# A helical minibinder against an Archaeoglobales thioesterase

The target is a thioesterase superfamily protein from Archaeoglobales. Its site is a stretch of β-sheet, bordered by loops, on which hydrophobic patches lie beside polar and charged side chains.

Target sequence: MFHDLFGIEVLEVKDGFARVKAKVKKEFLNIHGTAHGGFIFTLADTAFGLAVNYDSPRMAINVNINFIKPAFEGDELVAEARVEGGGKRVKFCLLRVYRGDDLIAEGTAIAYGIKKV

The 72-residue starting minibinder: NAEAERQLLSLRGQGRDLQRQLANVYVEVDESPSKEMTPEQEAAANDLLRRRREVNAKMAAIQEKQYGGMLQ

Predicted structure:
Amino acid sequence: MFHDLFGIEVLEVKDGFARVKAKVKKEFLNIHGTAHGGFIFTLADTAFGLAVNYDSPRMAINVNINFIKPAFEGDELVAEARVEGGGKRVKFCLLRVYRGDDLIAEGTAIAYGIKKV
Amino acid sequence: NAEAERQLLSLRGQGRDLQRQLANVYVEVDESPSKEMTPEQEAAANDLLRRRREVNAKMAAIQEKQYGGMLQ
Repeated sequence: MFHDLFGIEVLEVKDGFARVKAKVKKEFLNIHGTAHGGFIFTLADTAFGLAVNYDSPRMAINVNINFIKPAFEGDELVAEARVEGGGKRVKFCLLRVYRGDDLIAEGTAIAYGIKKV
Repeated sequence: NAEAERQLLSLRGQGRDLQRQLANVYVEVDESPSKEMTPEQEAAANDLLRRRREVNAKMAAIQEKQYGGMLQ
């Protein structure tokens, strides 16, 4: 599984919400020595996918992430996704990534229901 | 610093509102018989995306002053 490559652990999954965590490894650093935006994005996207695919399949059609504070090797990051709008097939999610109480990144995502199979 | 944080908070809210409006366009399309965007809906979605890029650019400029690109 893609999220297994990053050591992402699932902490909670329920309809419209998910929480996951991962540690910033040396392999996940950018050229500046801070956590790569791609790693932070992947962590948030994993939470998003779990939150919106709980009972029926959905695909992401838009994801936006804003990086707020840098994270460093050894940091444990927690990502949360929460559905805050949409309809039956369309889900609008808020995304947040934390180090302890510090907000590292936040964003929004939109998913659309797809046919099973 | 305090002013920059207030600006970033406001811009985050603006971005969130724009994306919620984009999601609502998709809901309208999904509720239609054709499930296809009209030219008016396409224009609305494109305008929202353009405005989101503008919000993102403003946020990036403020954060560049604070972190010098270390956030990515």

The binder lays two helices across the sheet. Helix 1 covers the target's Val90, Phe92 and Ile110 and reaches Arg89 and Tyr112. Helix 2 follows the target strand bearing Asn64 and Asn66, then leads into a C-terminal tail that rests on the target's Phe67 to Pro70.

All structures and binding outcomes described here are computed predictions, not measurements. Each mutant carries one or two swaps in the binder and is compared with the working design, the best one up to that point.

## The chain termini

The binder is changed by Ala2Pro and Gln72Ser, and the predicted result is stronger binding. Position 2 makes no lasting contact as either residue. At the other end, Gln72 only grazes the target, whereas Ser72 rests against the target's Phe67 and uses its main chain to hydrogen-bond with Asn30 and the backbone of Gly37. The binder's Asn56 also gains a hydrogen bond to the target's Asn66. A smaller side chain may let the tail settle closer, although neither swap is tested alone. Both enter the working design.

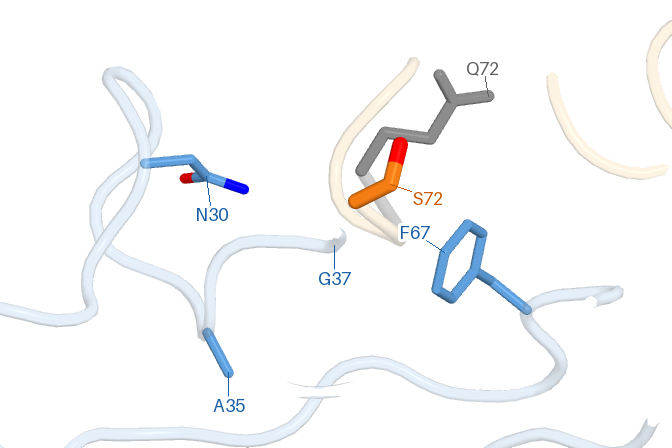
Gln72Ser, with the old side chain in gray, the new one in orange, and the target's Asn30, Ala35, Gly37 and Phe67 in blue. The close-ups each come from a single predicted structure, whose polar contacts are dashed; the text goes by what most predictions agree on, which may be fewer bonds.

## Helix 1 and the surface around the target's Val90

On the modelled evidence, Leu22Met with Asp30Ser is a loss for binding. Met22 lies against the target's Ile110 just as leucine does. Ser30 still touches the target's Tyr112, but gives up the aspartate's hydrogen bond to that residue and its salt bridge with Arg89. Helix 2 also loses its hydrogen bonds to the target's Asn66 and its contact with Pro70. The missing carboxylate is the likelier cause, though the pairing leaves this open. Neither swap is kept.

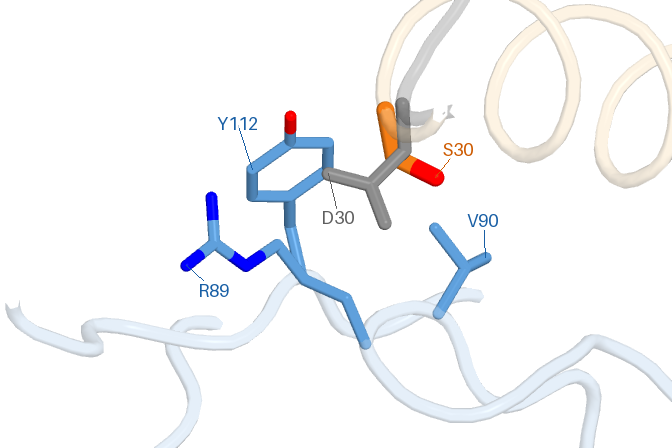
Asp30Ser beside the target's Arg89, Val90 and Tyr112.

Relative to the working design, the mutant with Val27Tyr and Tyr67Asp is expected to bind far worse. Val27 normally fits against the target's Gly86 and Val90, and Tyr67 against its Pro70. The mutant cannot be placed reliably on the target, so its contacts are unknown. A large ring may crowd the first position, while a charge may be a poor replacement for a ring at the second. Either could be responsible, and both are discarded.

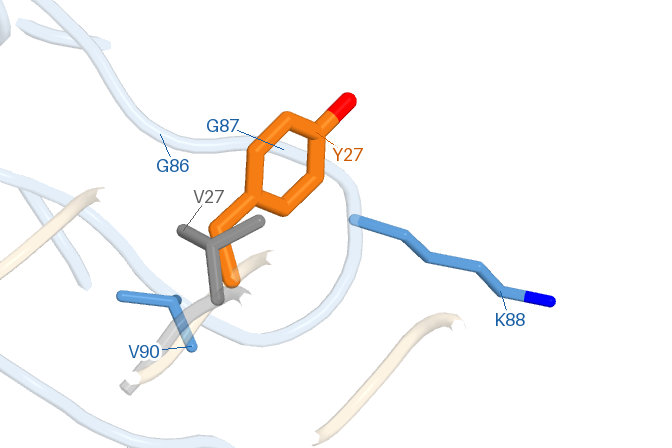
Val27Tyr with the target's Gly86, Gly87, Lys88 and Val90.

The binder next receives Arg20Val and Tyr26Thr, and predicted binding is severely impaired. In the working design, Arg20 lies on the target's Phe92 and hydrogen-bonds to the backbone of Glu84, while Tyr26 spans the target's Ile61, Val90 and Ile110. No dependable bound arrangement emerges for the mutant. Both replacements are short and β-branched, so they may fail to reach the sheet and may also weaken the helix. The pair is dropped.

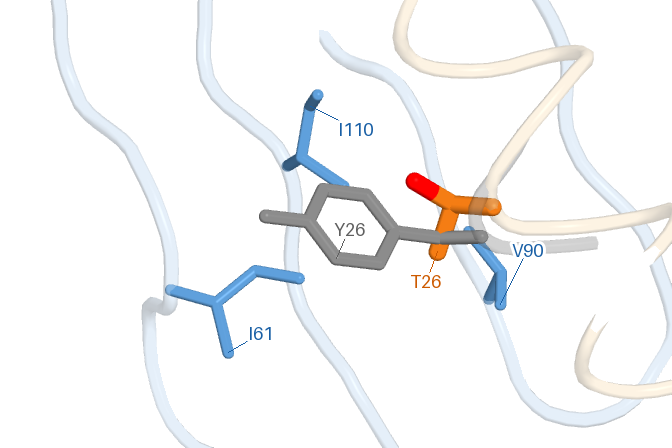
Tyr26Thr with the target's Ile61, Val90 and Ile110.

Judged by the prediction, Asp30Leu alone is a large loss for binding, and the binder's position on the target becomes uncertain. Leucine resembles aspartate in its branching, but can neither pair with the charge of the target's Arg89 nor accept a hydrogen bond from Tyr112. This single swap suggests that those polar interactions anchor the end of helix 1. The binder keeps Asp30.

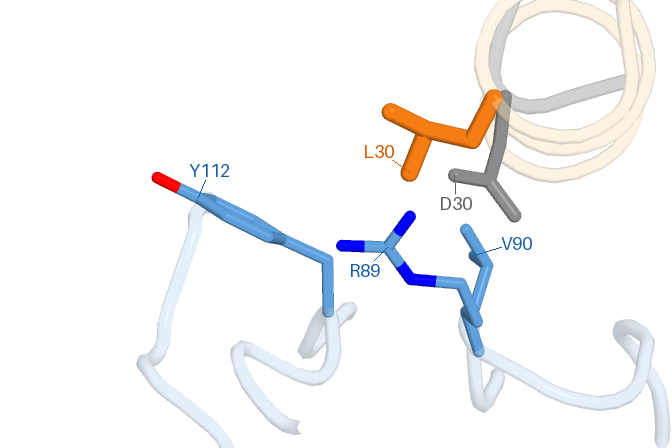
Asp30Leu beside the target's Arg89, Val90 and Tyr112.

## The target's asparagine strand

Compared with the working design, Leu22Thr with Leu49Ile is predicted to bind about equally well. Thr22 maintains contact with the target's Ile110. Leu49 merely brushes the target's Asn62, and Ile49 has no persistent partner. Elsewhere, the binder's Met70 gains contact with the target's His32, while a contact with the target's Leu94 and the hydrogen bonds to Asn66 disappear. Both swapped positions seem to allow some variation, but the mutant is not adopted.

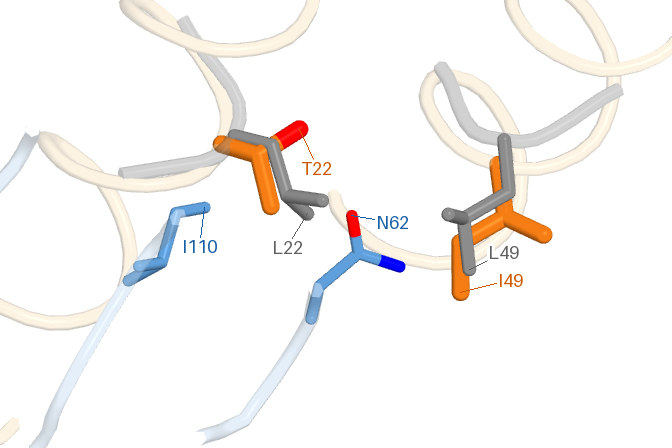
Leu22Thr and Leu49Ile with the target's Asn62 and Ile110.

The swap Asn56Leu is followed by a steep fall in computed binding. Asn56 hydrogen-bonds to the target's Asn66, which leucine only skims. The binder's Arg52 loses its bond to that same residue, and its Tyr67 and Met70 lose their packing against the target's Pro70 and Thr34. The previous mutant sheds the Asn66 bonds without evident cost, so their loss is an incomplete explanation. A nonpolar group facing the amide may also disturb how helix 2 sits. The swap is rejected.

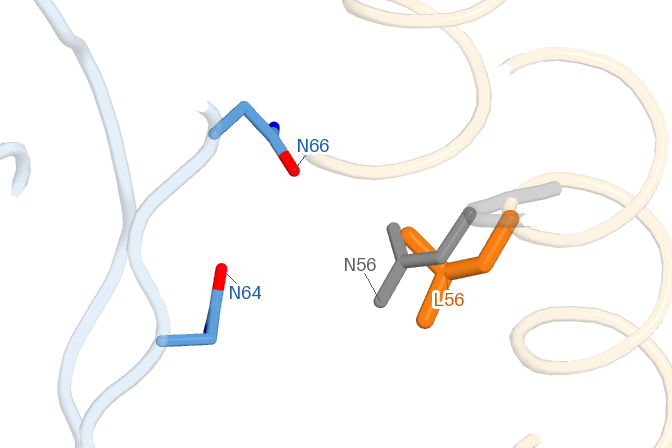
Asn56Leu opposite the target's Asn64 and Asn66.

As modelled, Arg52Asn is a gain for binding. Arginine hydrogen-bonds to the target's Asn64, Asn66 and Thr108, whereas asparagine retains only the bond to Asn64. The contacts alone do not explain the improvement. Possibly a short, neutral amide is cheaper to immobilize and strip of water than a long, charged side chain. Asn52 joins the working design.

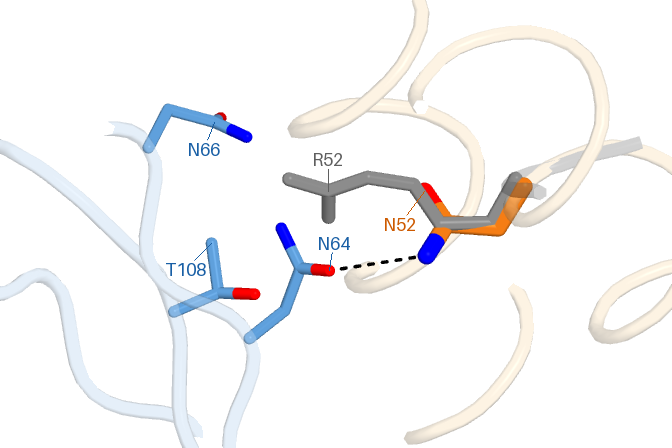
Arg52Asn with the target's Asn64, Asn66 and Thr108.

## The connecting loop and the face of helix 1

Against the working design, Lys35Arg is expected to bind much the same. Either residue puts a positive charge in the binder's loop near the target's Arg89. Arginine adds some packing against that side chain, but the like charges remain neighbors, which may limit any benefit. Lys35 stays.

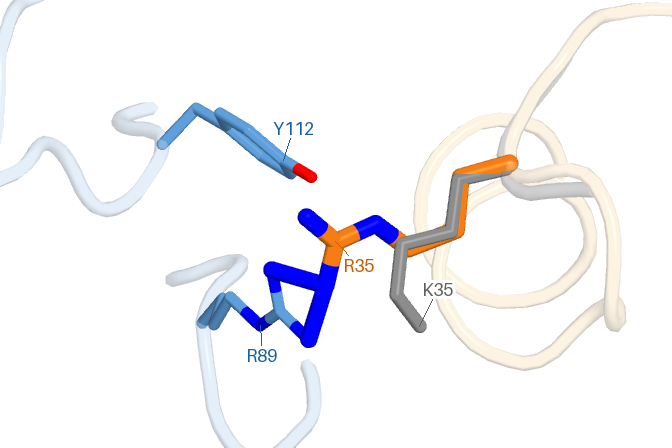
Lys35Arg near the target's Arg89 and Tyr112.

When the binder is changed by Ala23Glu, the predicted impairment is large. The alanine methyl group sits against the target's Phe92 and Ile110, and with glutamate no trustworthy complex is obtained. The likely difficulty is that a longer, charged side chain is forced into a tight hydrophobic space. Ala23 is retained.

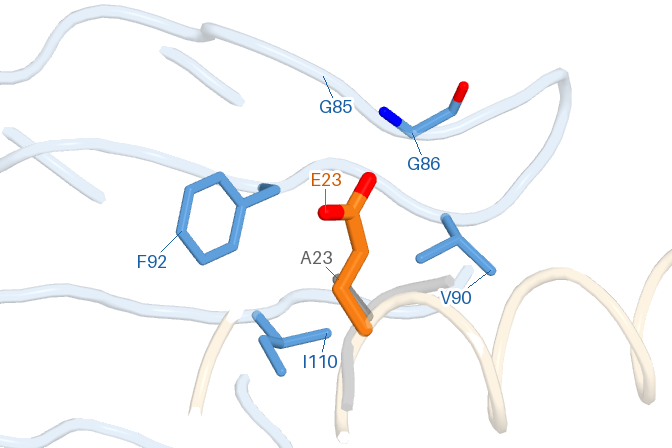
Ala23Glu among the target's Gly85, Gly86, Val90, Phe92 and Ile110.

By the computed comparison, Gln19Met is a gain for binding. Methionine preserves the contact with the target's Thr108 and forgoes glutamine's hydrogen bond to the target's Asn62. With no new contact to account for the result, one plausible reading is that a nonpolar side chain is easier to bury here than an amide. Met19 is carried forward.

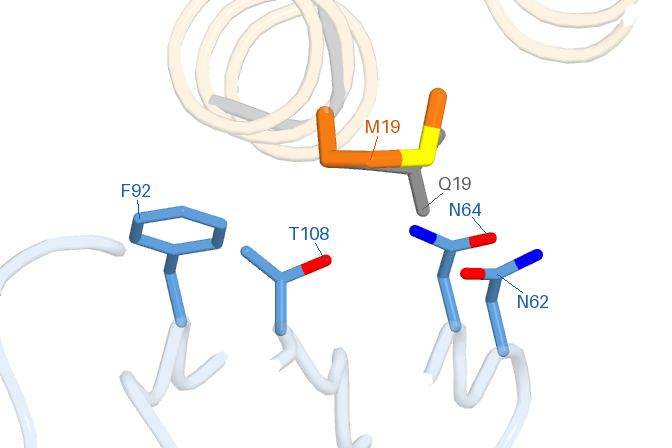
Gln19Met with the target's Asn62, Asn64, Phe92 and Thr108.

## Helix 2 and the tail

Relative to the working design, Asn56Ser with Met59Ile is predicted to bind better. Asn56 at this stage hydrogen-bonds to the target's Asn64 and Asn66. Serine keeps the latter bond, and Ile59 takes over methionine's packing against the same residue. Further along, the binder's Gln63 shifts its hydrogen bond from the backbone of the target's Phe67 to that of Ile68, and Tyr67 gains contact with the target's Lys69. The binder's Arg16 leaves the target's Thr108. Shorter side chains may let helix 2 seat more favorably, but the credit cannot be divided between them. Both swaps are adopted.

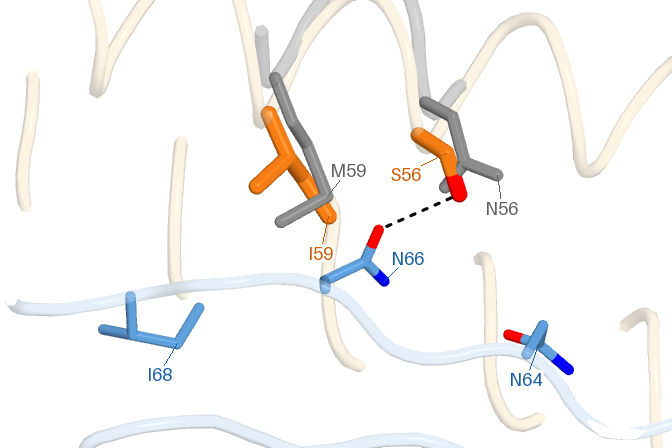
Asn56Ser and Met59Ile along the target's Asn64, Asn66 and Ile68.

Introducing Asp30Ile and Leu71Val greatly weakens predicted binding. Ile30 touches the target's Arg89, Val90 and Tyr112, but makes neither the salt bridge nor the hydrogen bond. Val71 holds on to the target's Phe67, Lys69 and Pro70 while losing Ile68, which the binder's Gln63 now leans on. The earlier Asp30Leu result points to the lost carboxylate, although the smaller tail residue may contribute. Neither swap is kept.

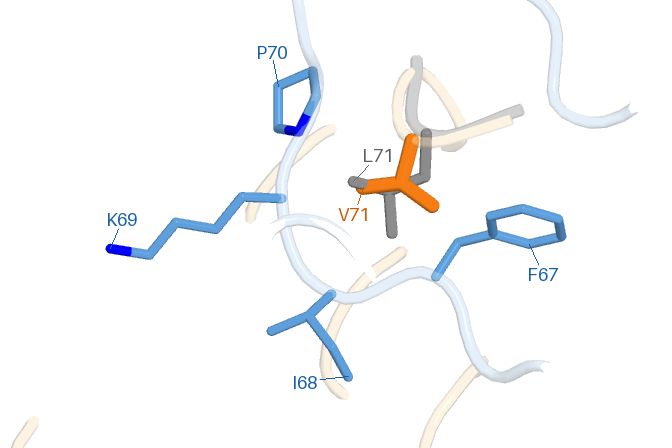
Leu71Val against the target's Phe67, Ile68, Lys69 and Pro70.

In the prediction, Ser72His makes little difference to binding. Both residues rest on the target's Phe67 and form a main-chain hydrogen bond with Gly37. Histidine also recovers the bond to the target's Asn30, which serine no longer shows in the working design. These bonds use the binder's backbone, which may be why such different side chains serve equally. Ser72 remains.

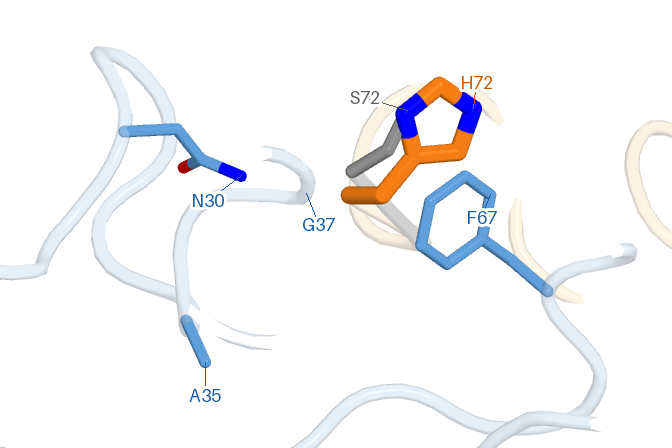
Ser72His with the target's Asn30, Ala35, Gly37 and Phe67.

## Along helix 1 and around the target's Ile68

Set against the working design, the reversal Met19Gln is expected to bind worse. Glutamine hydrogen-bonds to the target's Asn62 and Thr108 and lies against Phe92 and Thr108, so it appears better connected than methionine. Yet the comparison favors methionine in both directions, suggesting that these bonds do not repay the cost of taking the amide out of water. Met19 stays.

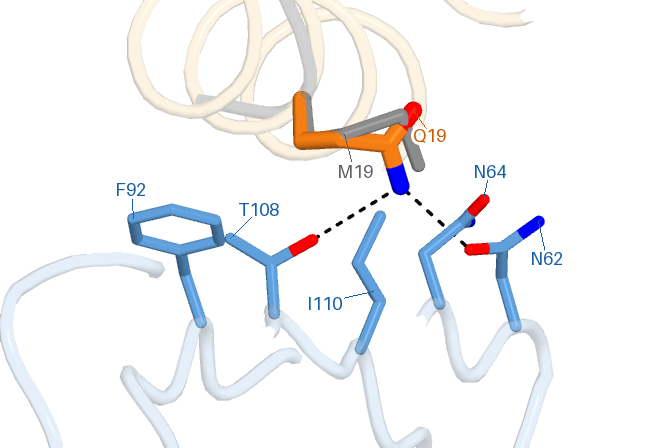
Met19Gln with the target's Asn62, Asn64, Phe92, Thr108 and Ile110.

The binder is altered by Arg12Met, with no net effect on computed binding. Arginine's salt bridge with the target's Glu106 gives way to methionine packing against Ile68, Leu103 and Glu106. The binder's Arg16 also loses its bridge to that glutamate, while its Leu8 and Met19 gain contact with the target's Ile68 and Phe92, respectively. Nonpolar contact appears to offset the lost charge pairing. The swap is not taken up.

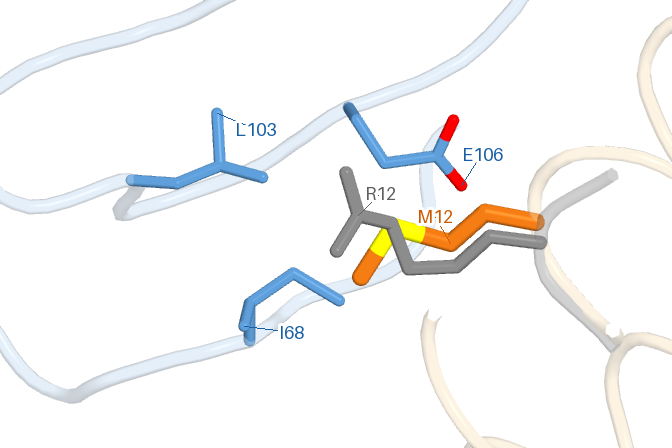
Arg12Met near the target's Ile68, Leu103 and Glu106.

On the modelled evidence, Arg12Leu with Leu71Phe is roughly neutral for binding. Leu12 likewise trades the salt bridge for contact with the target's Ile68 and Glu106, and Phe71 covers the same target stretch as leucine, from Phe67 to Pro70. The binder's Met70 gains contact with the target's Pro70 and Phe72, and Leu8 again reaches the target's Ile68, but Ser72 comes away from the target's Phe67. These changes may simply balance, and the working design is unchanged.

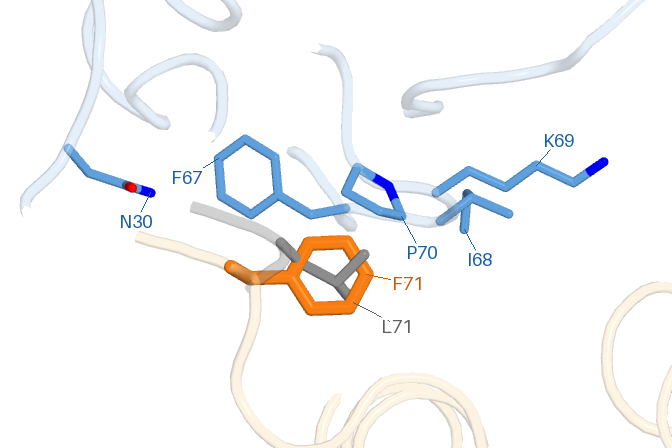
Leu71Phe with the target's Asn30, Phe67, Ile68, Lys69 and Pro70.

Relative to the working design, Tyr26Leu with Gln63Asn is predicted to bind worse. Leu26 still meets the target's Val90 and Ile110 but falls short of Ile61. Asn63 hydrogen-bonds to the backbone of the target's Phe67 instead of Ile68. Both side chains are shorter than those they replace, and lost reach at either position could explain the decline. Both swaps are set aside.

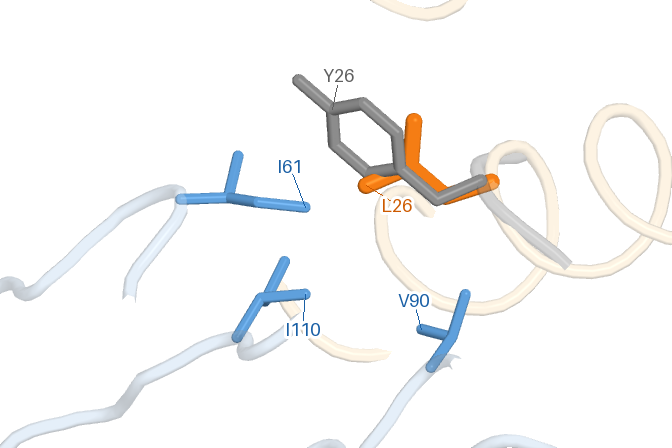
Tyr26Leu with the target's Ile61, Val90 and Ile110.

## The interface as a whole

The best design overall carries Ala2Pro, Gln19Met, Arg52Asn, Asn56Ser, Met59Ile and Gln72Ser. It is predicted to bind far better than the starting design, and its interface is modelled with confidence.

Its sequence: NPEAERQLLSLRGQGRDLMRQLANVYVEVDESPSKEMTPEQEAAANDLLRRNREVSAKIAAIQEKQYGGMLS

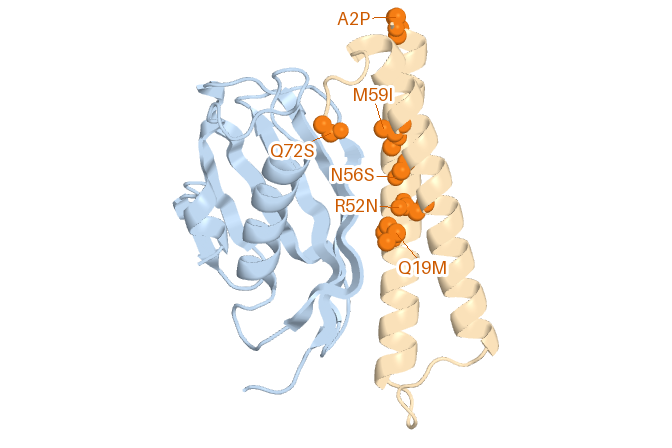
The final complex, with the target in pale blue, the binder in pale orange, and the side chains that differ from the start as orange spheres.

On helix 1, the predictions favor a closely fitting nonpolar face that ends in a carboxylate, with Asp30 engaging the target's Arg89 and Tyr112. They favor a small Ala23 over the target's Phe92 and Ile110, and methionine over glutamine at position 19. The binder's Arg20, Tyr26 and Val27 are also worth preserving, although that evidence comes only from paired swaps.

On helix 2, they favor short polar side chains at positions 52 and 56 facing the target's asparagines, accompanied by Ile59 for packing, Gln63 to reach the target backbone and Tyr67 against the target's Pro70. The preferred tail places a sizeable hydrophobic residue at position 71 and brings the main chain of residue 72 up to the target's Gly37. Binder positions 12, 22, 35 and 49 appear to allow some latitude.

The changes most clearly disfavored are a hydrophobic replacement for Asp30, a larger, charged residue at position 23, and leucine at position 56. Extra hydrogen bonds are no guarantee of improvement on this surface, since at positions 19 and 52 the predictions prefer the side chain that makes fewer.